The target is bS6, a protein of the small ribosomal subunit, here from Alphaproteobacteria. The site spans a face of its β-sheet, the neighboring loops and parts of its helices. The binder is a 92-residue minibinder.

Target sequence: MPLYEHVFISRQDLSGAQAESLVEHFGTVLSDNGGKVVDTEYWGVKTMAYKINKNRKGHYAYMRTDAPSDAVQEMERLMRLHDDVMRVLTIKVDEHQEGPSIQMQKRDEREDRRRERR

Starting binder: SIKSSLITLFLLLMAMMGGASDDEEIDKNPEVKEDIEEAQEKLIEYAKETKDKKLLEEVRKLEDKPLEFFHLFKKVVEKITGKPFTYIESPQ

The predicted pose of the binder on its target:
């Protein structure tokens, strides 16, 4: 099956737990439509550069998926309609990285540098 | 891999700034600027690994031009994946 990576943004006024529940929900949509969620990450609350003179924030969630295109399209359709979802990005890839993305690695690098400073 | 990191950084930047229309909107957002700088560093690393001196020079010329850098970055990622991407923004 084709491989994809996704980022979606949910509105800021959700709790972190609510935002993570959305990832689980859309993962279930994908698997119910014949796809597989390979991995997920929660990147936290981050800025959205939206409209001149106004910035917004949202919960950024990342998904690695292995799914037929119609399963991805159904998940995307539901994300578009969901009141709490503001943006969705999907890219088809040839392979997934093993382990955490660079977004998650940034936290580990910061901790390692702190320990290496003597 | 570097390619996987480029793809993930592209997804982040597209999500953060896909609607931005000028450099000032980006410069006013330290978080976005920081992530642009990280993407610049990773693209430089990629250019060195692939021995692409033209790309390396282009990235360095665009250090102070985040929108032009983002357009270059998008082109590089599209070349790596060889595939289109989908962008969906919900109506307000």

The structures here are models, and every effect on binding is a prediction drawn from them, not a measurement. Each mutant is compared with the parent, the best design up to that point.

## Mutant 1: E89D

E89, on the binder's strand, forms a salt bridge with target R87. My read on the E89D prediction is probably no real difference in affinity. The shorter acid still reaches the arginine, which likely explains the tie, although binder S90 loses a backbone-directed hydrogen bond to target V85. The parent stays.

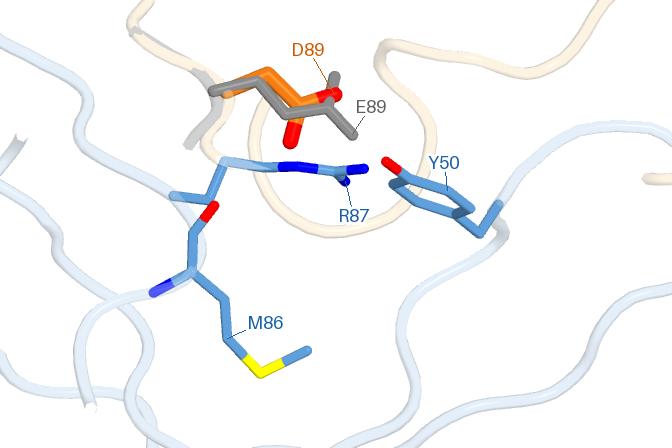
E89D near target Y50, M86 and R87, with the old side chain gray, the new one orange and target residues blue. The close-ups each come from a single predicted structure, whose polar contacts are dashed; a bond that most other predictions lack is treated as absent in the text.

## Mutant 2: K83M

Binder loop residue K83 lies against target K92. With K83M in place, predicted binding falls. Methionine keeps that contact and removes a positive charge beside a lysine, so the contacts don't explain the loss. K83 stays.

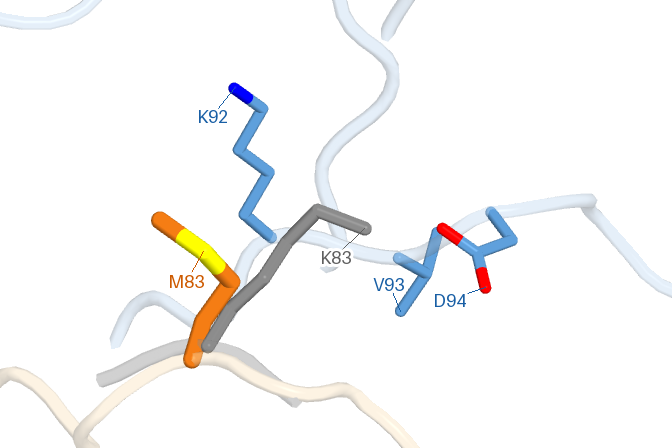
K83M with target K92, V93 and D94.

## Mutant 3: A15L and E89L

A15, in the binder's first helix, touches target I9 and Y60 and hydrogen-bonds through its backbone to target R87, the salt-bridge partner of E89. The A15L/E89L variant is predicted to bind about as strongly as the parent. L15 additionally reaches target V7 and L89, and its backbone bond moves to target Y50. Salt bridges disappear at binder positions 89 and 38, so added packing may offset lost charge pairing. Neither edit is kept.

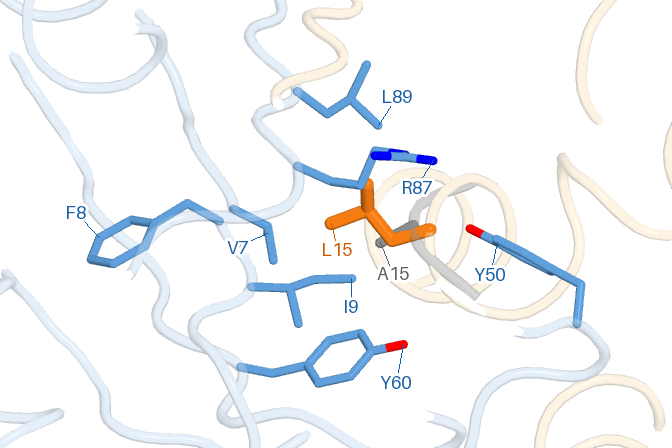
A15L among target V7, I9, Y50, Y60, R87 and L89.

## Mutant 4: E38Q

E38, in the binder's third helix, makes a salt bridge with target K106. On a quick pass, E38Q looks binding-neutral in the model. Glutamine still rests against the lysine, and new links from binder T8 to target E5 and binder D35 to target K46 may compensate for the lost bridge. The parent is unchanged.

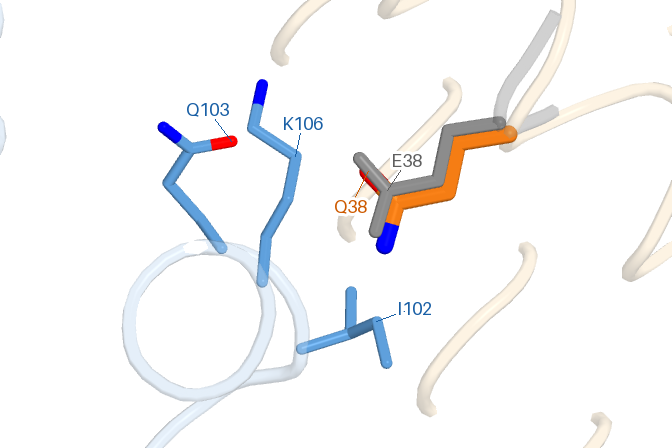
E38Q beside target I102, Q103 and K106.

## Mutant 5: T86Q

Binder T86 pairs backbone to backbone with target T90. The T86Q variant's predicted affinity decreases. Q86 makes no lasting contact, and further along, binder Y87 lets go of target R87 and binder S90 loses its packing against target M86. Threonine's β-branching favors extended backbone, so glutamine plausibly loosens the strand pairing. T86 stays.

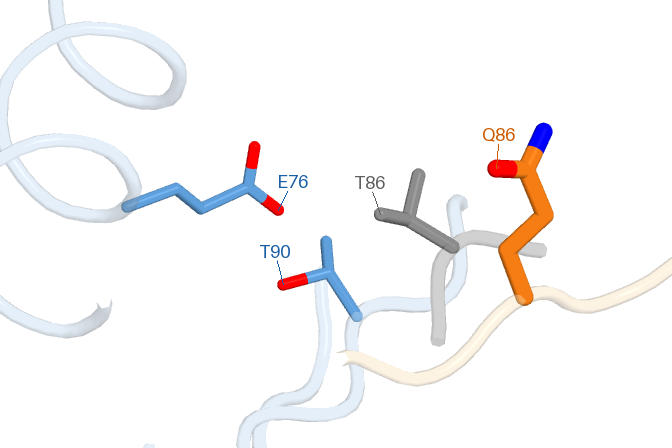
T86Q with target E76 and T90.

## Mutant 6: E31D

E31, in the binder's third helix, leans on target K46 and T47 and hydrogen-bonds to the threonine's side chain and backbone. Under E31D, computed affinity holds steady. Aspartate gives up the packing but keeps the hydrogen bonds, which suggests they matter more than reach. The edit is not kept.

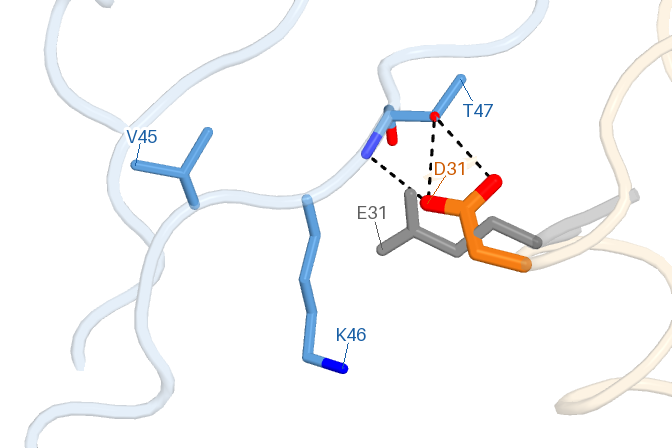
E31D next to target V45, K46 and T47.

## Mutant 7: L11D and I88A

L11, in the first helix, nestles against target E5, V7 and I91. Strand residue I88 touches target E76 and R80 and pairs with target V88. My read on L11D with I88A is a large predicted loss in affinity. D11 brings a negative charge into a mostly greasy patch, close to target E5. A88 keeps the backbone pairing but covers less surface. Either could contribute, and both are discarded.

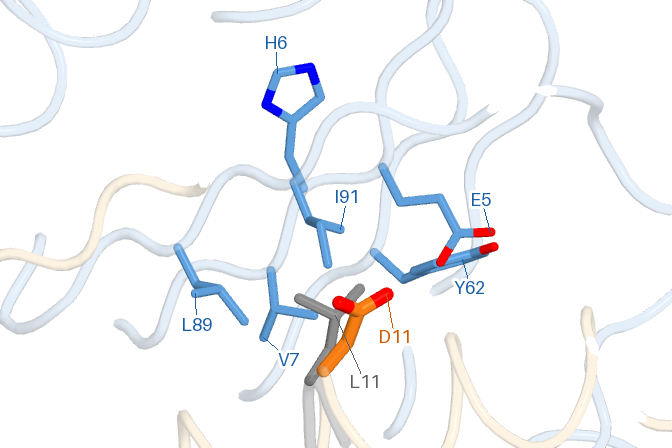
L11D among target E5, H6, V7, Y62, L89 and I91.

## Mutant 8: M17E

M17, late in the first helix, only grazes target A49 and R87. With M17E in place, modeled binding falls. The new residue's backbone bonds to target R87, but binder A15 leaves target I9 and Y60, and binder M16 loses its backbone bond to target A49. The helix appears to settle into a poorer position. M17 stays.

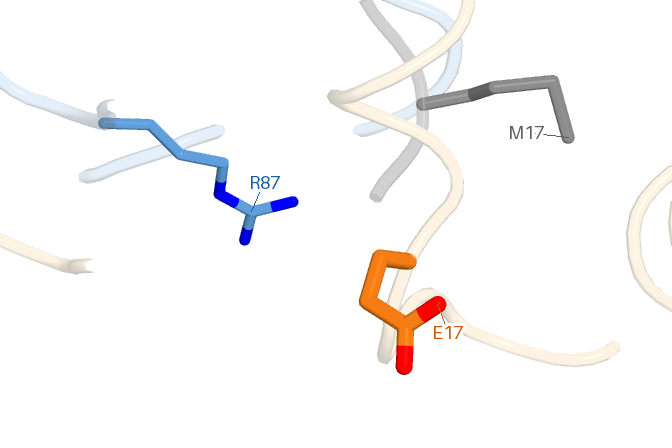
M17E near target R87, with the old binder superposed on the new pose.

## Mutant 9: E25F

E25, in the binder's second helix, just brushes the target loop at A49, Y50 and K51. The E25F variant is predicted to bind more strongly than the parent. The ring lies against target M48, A49 and N55, and binder N29 gains contact with target T47. An aromatic side chain probably buries nonpolar loop surface that glutamate left exposed. This mutant becomes the parent.

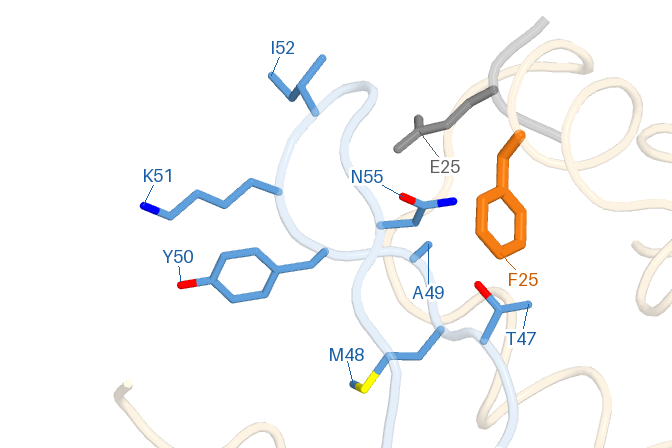
E25F against the target stretch from T47 to I52, and N55.

## Mutant 10: S4H and F85P

S4, early in the first helix, touches target Q97, while F85, just before the binder's strand, covers target L89 and I91. On a quick pass, S4H with F85P seems to help predicted binding. H4 spreads over target E95, H96 and Q97 and bonds to the Q97 backbone, and binder T8 gains hydrogen bonds to target Q103. P85 keeps both hydrophobic partners and may stiffen the entry to the strand. I can't divide the credit, and both edits pass into the new parent.

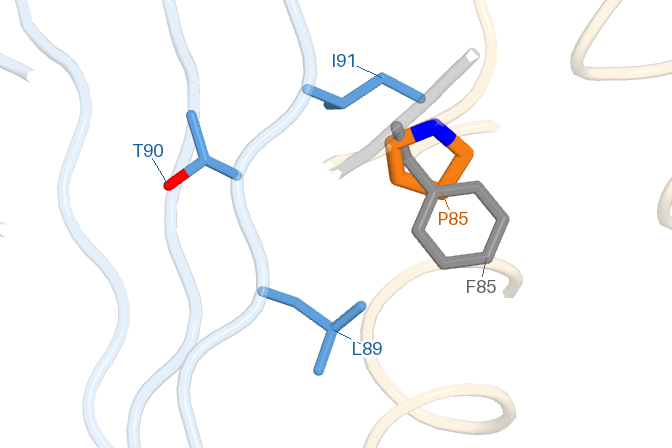
F85P beside target L89, T90 and I91.

## Mutant 11: L11F

Binder L11 still sits against target E5, V7 and I91. The L11F variant's computed affinity drops sharply. The ring touches more of the sheet, adding target H6, Y62, L89 and T90, yet binder H4 loses its bond to target Q97, T8 its backbone bond to target Q103, and S5 its contact with target I102. The extra bulk likely wedges the start of the helix away. L11 stays.

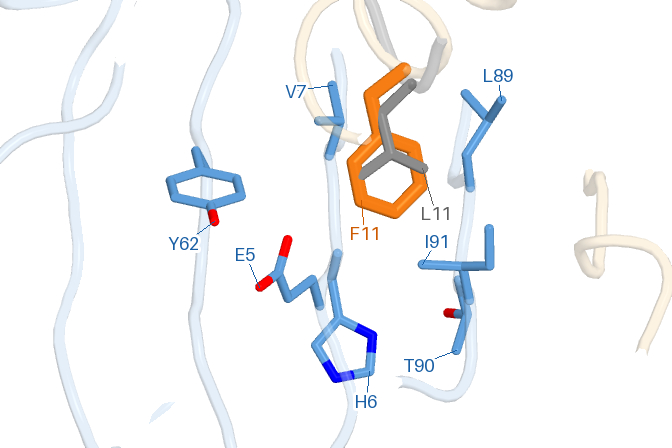
L11F among target E5, H6, V7, Y62, L89, T90 and I91.

## Mutant 12: S5M and F10V

In the first helix, S5 touches target I102 and F10 touches target I91. Under S5M and F10V, expected affinity holds steady. M5 keeps its partner, while V10 makes no consistent contact, suggesting that position 10 is peripheral. Target K106 swaps its salt bridge from binder E38 to D35. Neither edit is carried forward.

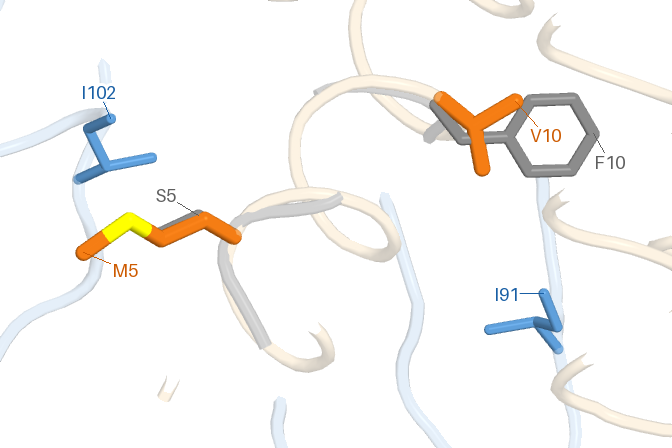
S5M and F10V with target I91 and I102.

## Mutant 13: G18N

G18, in the loop after the first helix, makes only glancing contact with target R87. My read on G18N is a probable loss in predicted affinity. N18 bonds to that arginine through its backbone and binder E89 gains target Y50 and I52, but binder M16 slips off target K46. The turn may need glycine's conformational freedom, though the contacts don't settle it. G18 stays.

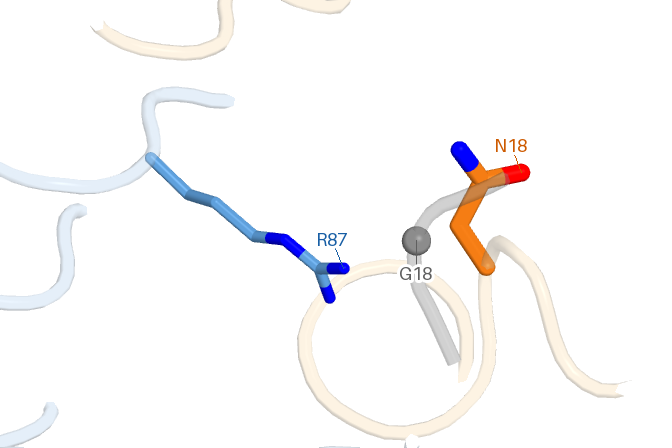
G18N near target R87.

## Mutant 14: P85A and I88V

Binder P85 rests on target L89 and I91, and I88 on target E76 and R80. With P85A and I88V in place, predicted binding falls. A85 no longer reaches target L89, and V88 no longer reaches target E76, though its backbone pairing survives. Thinner packing along the strand is the likely cost, but neither edit is isolated. Both are dropped.

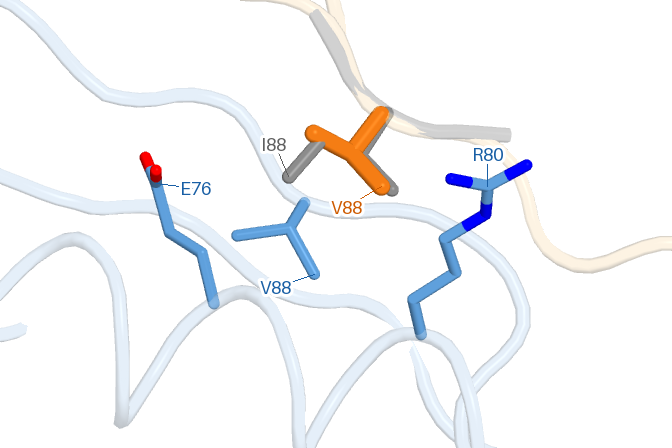
I88V with target E76, R80 and V88.

## Mutant 15: I88W

Besides touching target E76 and R80, binder I88 pairs with the backbone of target V88. The I88W variant appears, by prediction, to bind about as strongly as the parent. Tryptophan keeps the pairing and target R80, trading E76 for the target stretch V85 to V88. There seems to be room for bulk here, with no clear reward. I88 stays.

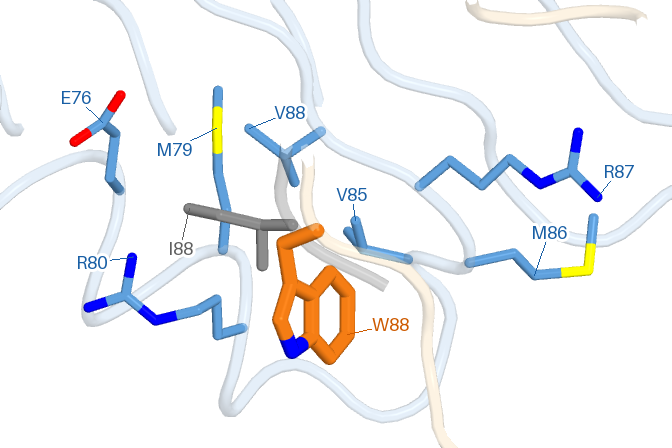
I88W among target E76, M79, R80 and V85 to V88.

## Mutant 16: S5E and A15L

Binder S5 touches target I102, and A15 faces target I9 and Y60. On a quick pass, S5E with A15L seems to hurt modeled binding. E5 keeps its contact and L15 covers more of the sheet, but binder T8 loses its bonds to target Q103 and binder E31 its bond to the target T47 backbone. Leucine may lift the helix, but it was tolerated alongside E89L, so I can't blame it alone. The parent stands.

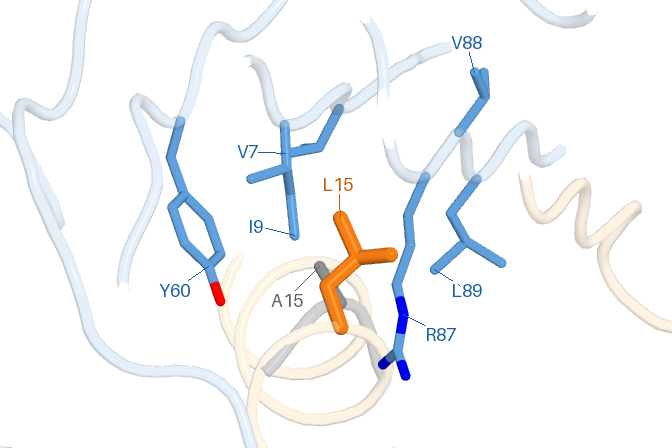
A15L among target V7, I9, Y60, R87, V88 and L89.

## Mutant 17: T8D and M16F

Binder T8 touches target W43 and Y62 and hydrogen-bonds to target Q103. M16 lies against target K46 and Y60 and makes a backbone bond with target A49. The T8D/M16F variant's predicted affinity decreases. F16 preserves its contacts and adds target T47, whereas D8 loses the threonine's partners and sits near the like charge of target E5. I suspect the aspartate, though the pair can't prove it. Both are dropped.

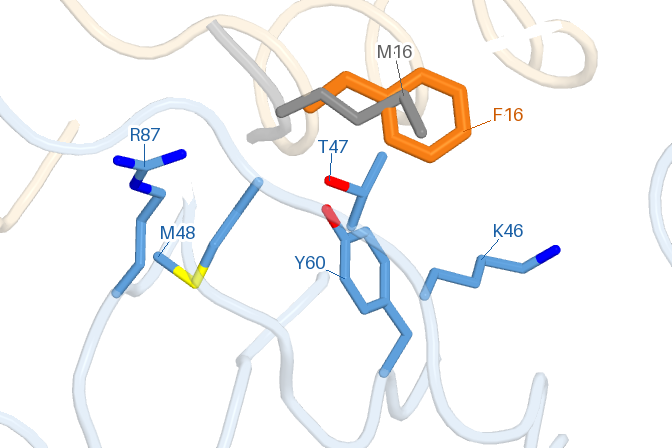
M16F with target K46, T47, M48, Y60 and R87.

## Mutant 18: E34I and S90T

E34, in the third helix, forms a salt bridge with target R110. S90, just past the binder's strand, touches target M86 and pairs with its backbone. Under E34I and S90T, computed affinity goes down. I34 has no stable partner, while T90 keeps the backbone bond and trades packing against target M86 for contacts with target R80 and V85. The lost bridge is a plausible, unisolated cause. Neither edit is kept.

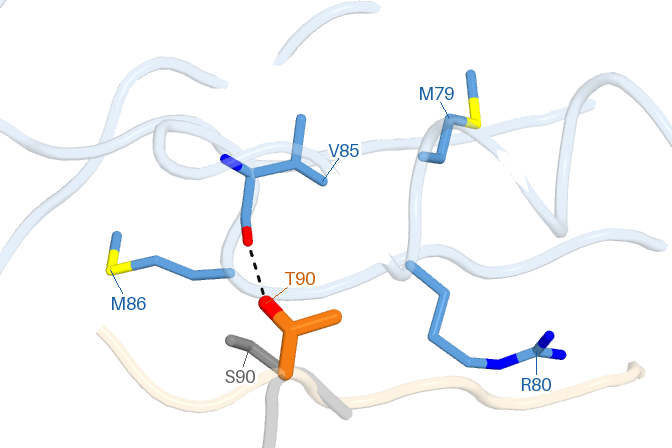
S90T beside target M79, R80, V85 and M86.

## Mutant 19: L11D and E38D

Binder L11 contacts target E5, V7 and I91, while E38 touches target I102 and bridges to target K106. My read on L11D with E38D is a large loss in predicted affinity. D38 keeps the bridge, but D11 again lands near target E5, and the bonds from binder H4 to target Q97 and binder T8 to target Q103 vanish. Both mutants carrying L11D fare very badly, which points toward that edit. The parent stays.

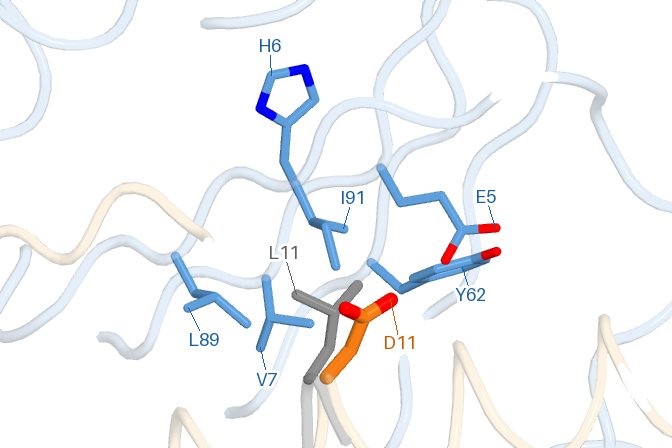
L11D with target E5, H6, V7, Y62, L89 and I91.

## The final design

The best design is mutant 10, carrying S4H, E25F and F85P. It is predicted to bind far better than the starting binder, with a confidently modeled interface.

Final binder: SIKHSLITLFLLLMAMMGGASDDEFIDKNPEVKEDIEEAQEKLIEYAKETKDKKLLEEVRKLEDKPLEFFHLFKKVVEKITGKPPTYIESPQ

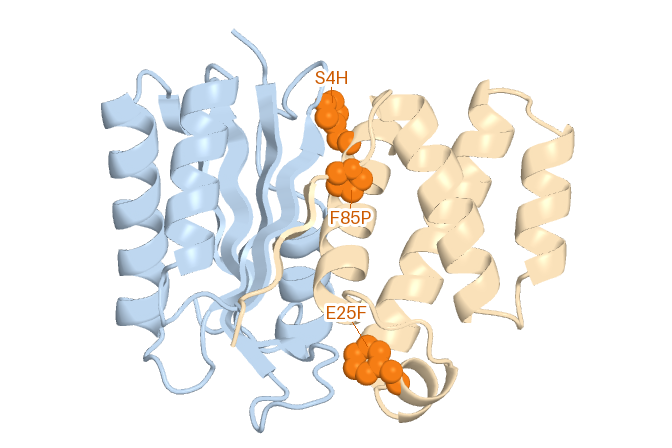
The final complex, with the target pale blue, the binder pale orange and side chains that differ from the start as orange spheres.

## What this target wants

The predictions favor a helix seated closely on the sheet. Position 11 is the most sensitive one tested: it wants a leucine-sized hydrophobe against target V7 and I91, and neither an acid nor an aromatic ring. T8, A15 and M16 complete that face. Avoid acids near target E5, and retain M17 and G18 at the helix's end.

Along the target's edge strand, the models favor intact backbone pairing from binder positions 86, 88 and 90, with threonine at 86 and isoleucine, or a tolerated tryptophan, at 88. Smaller side chains at 85 and 88 accompany predicted losses, and the lysine at 83 is preferred to methionine.

The clearest predicted gain comes from an aromatic at 25 against target M48 and A49, with a further gain from H4 and P85 together. Position 31 suits an acid that hydrogen-bonds to target T47. The salt bridges at 38 and 89 look negotiable, while that at 34 may be worth keeping. Avoid adding bulk merely to touch more of the target, since it can displace contacts elsewhere.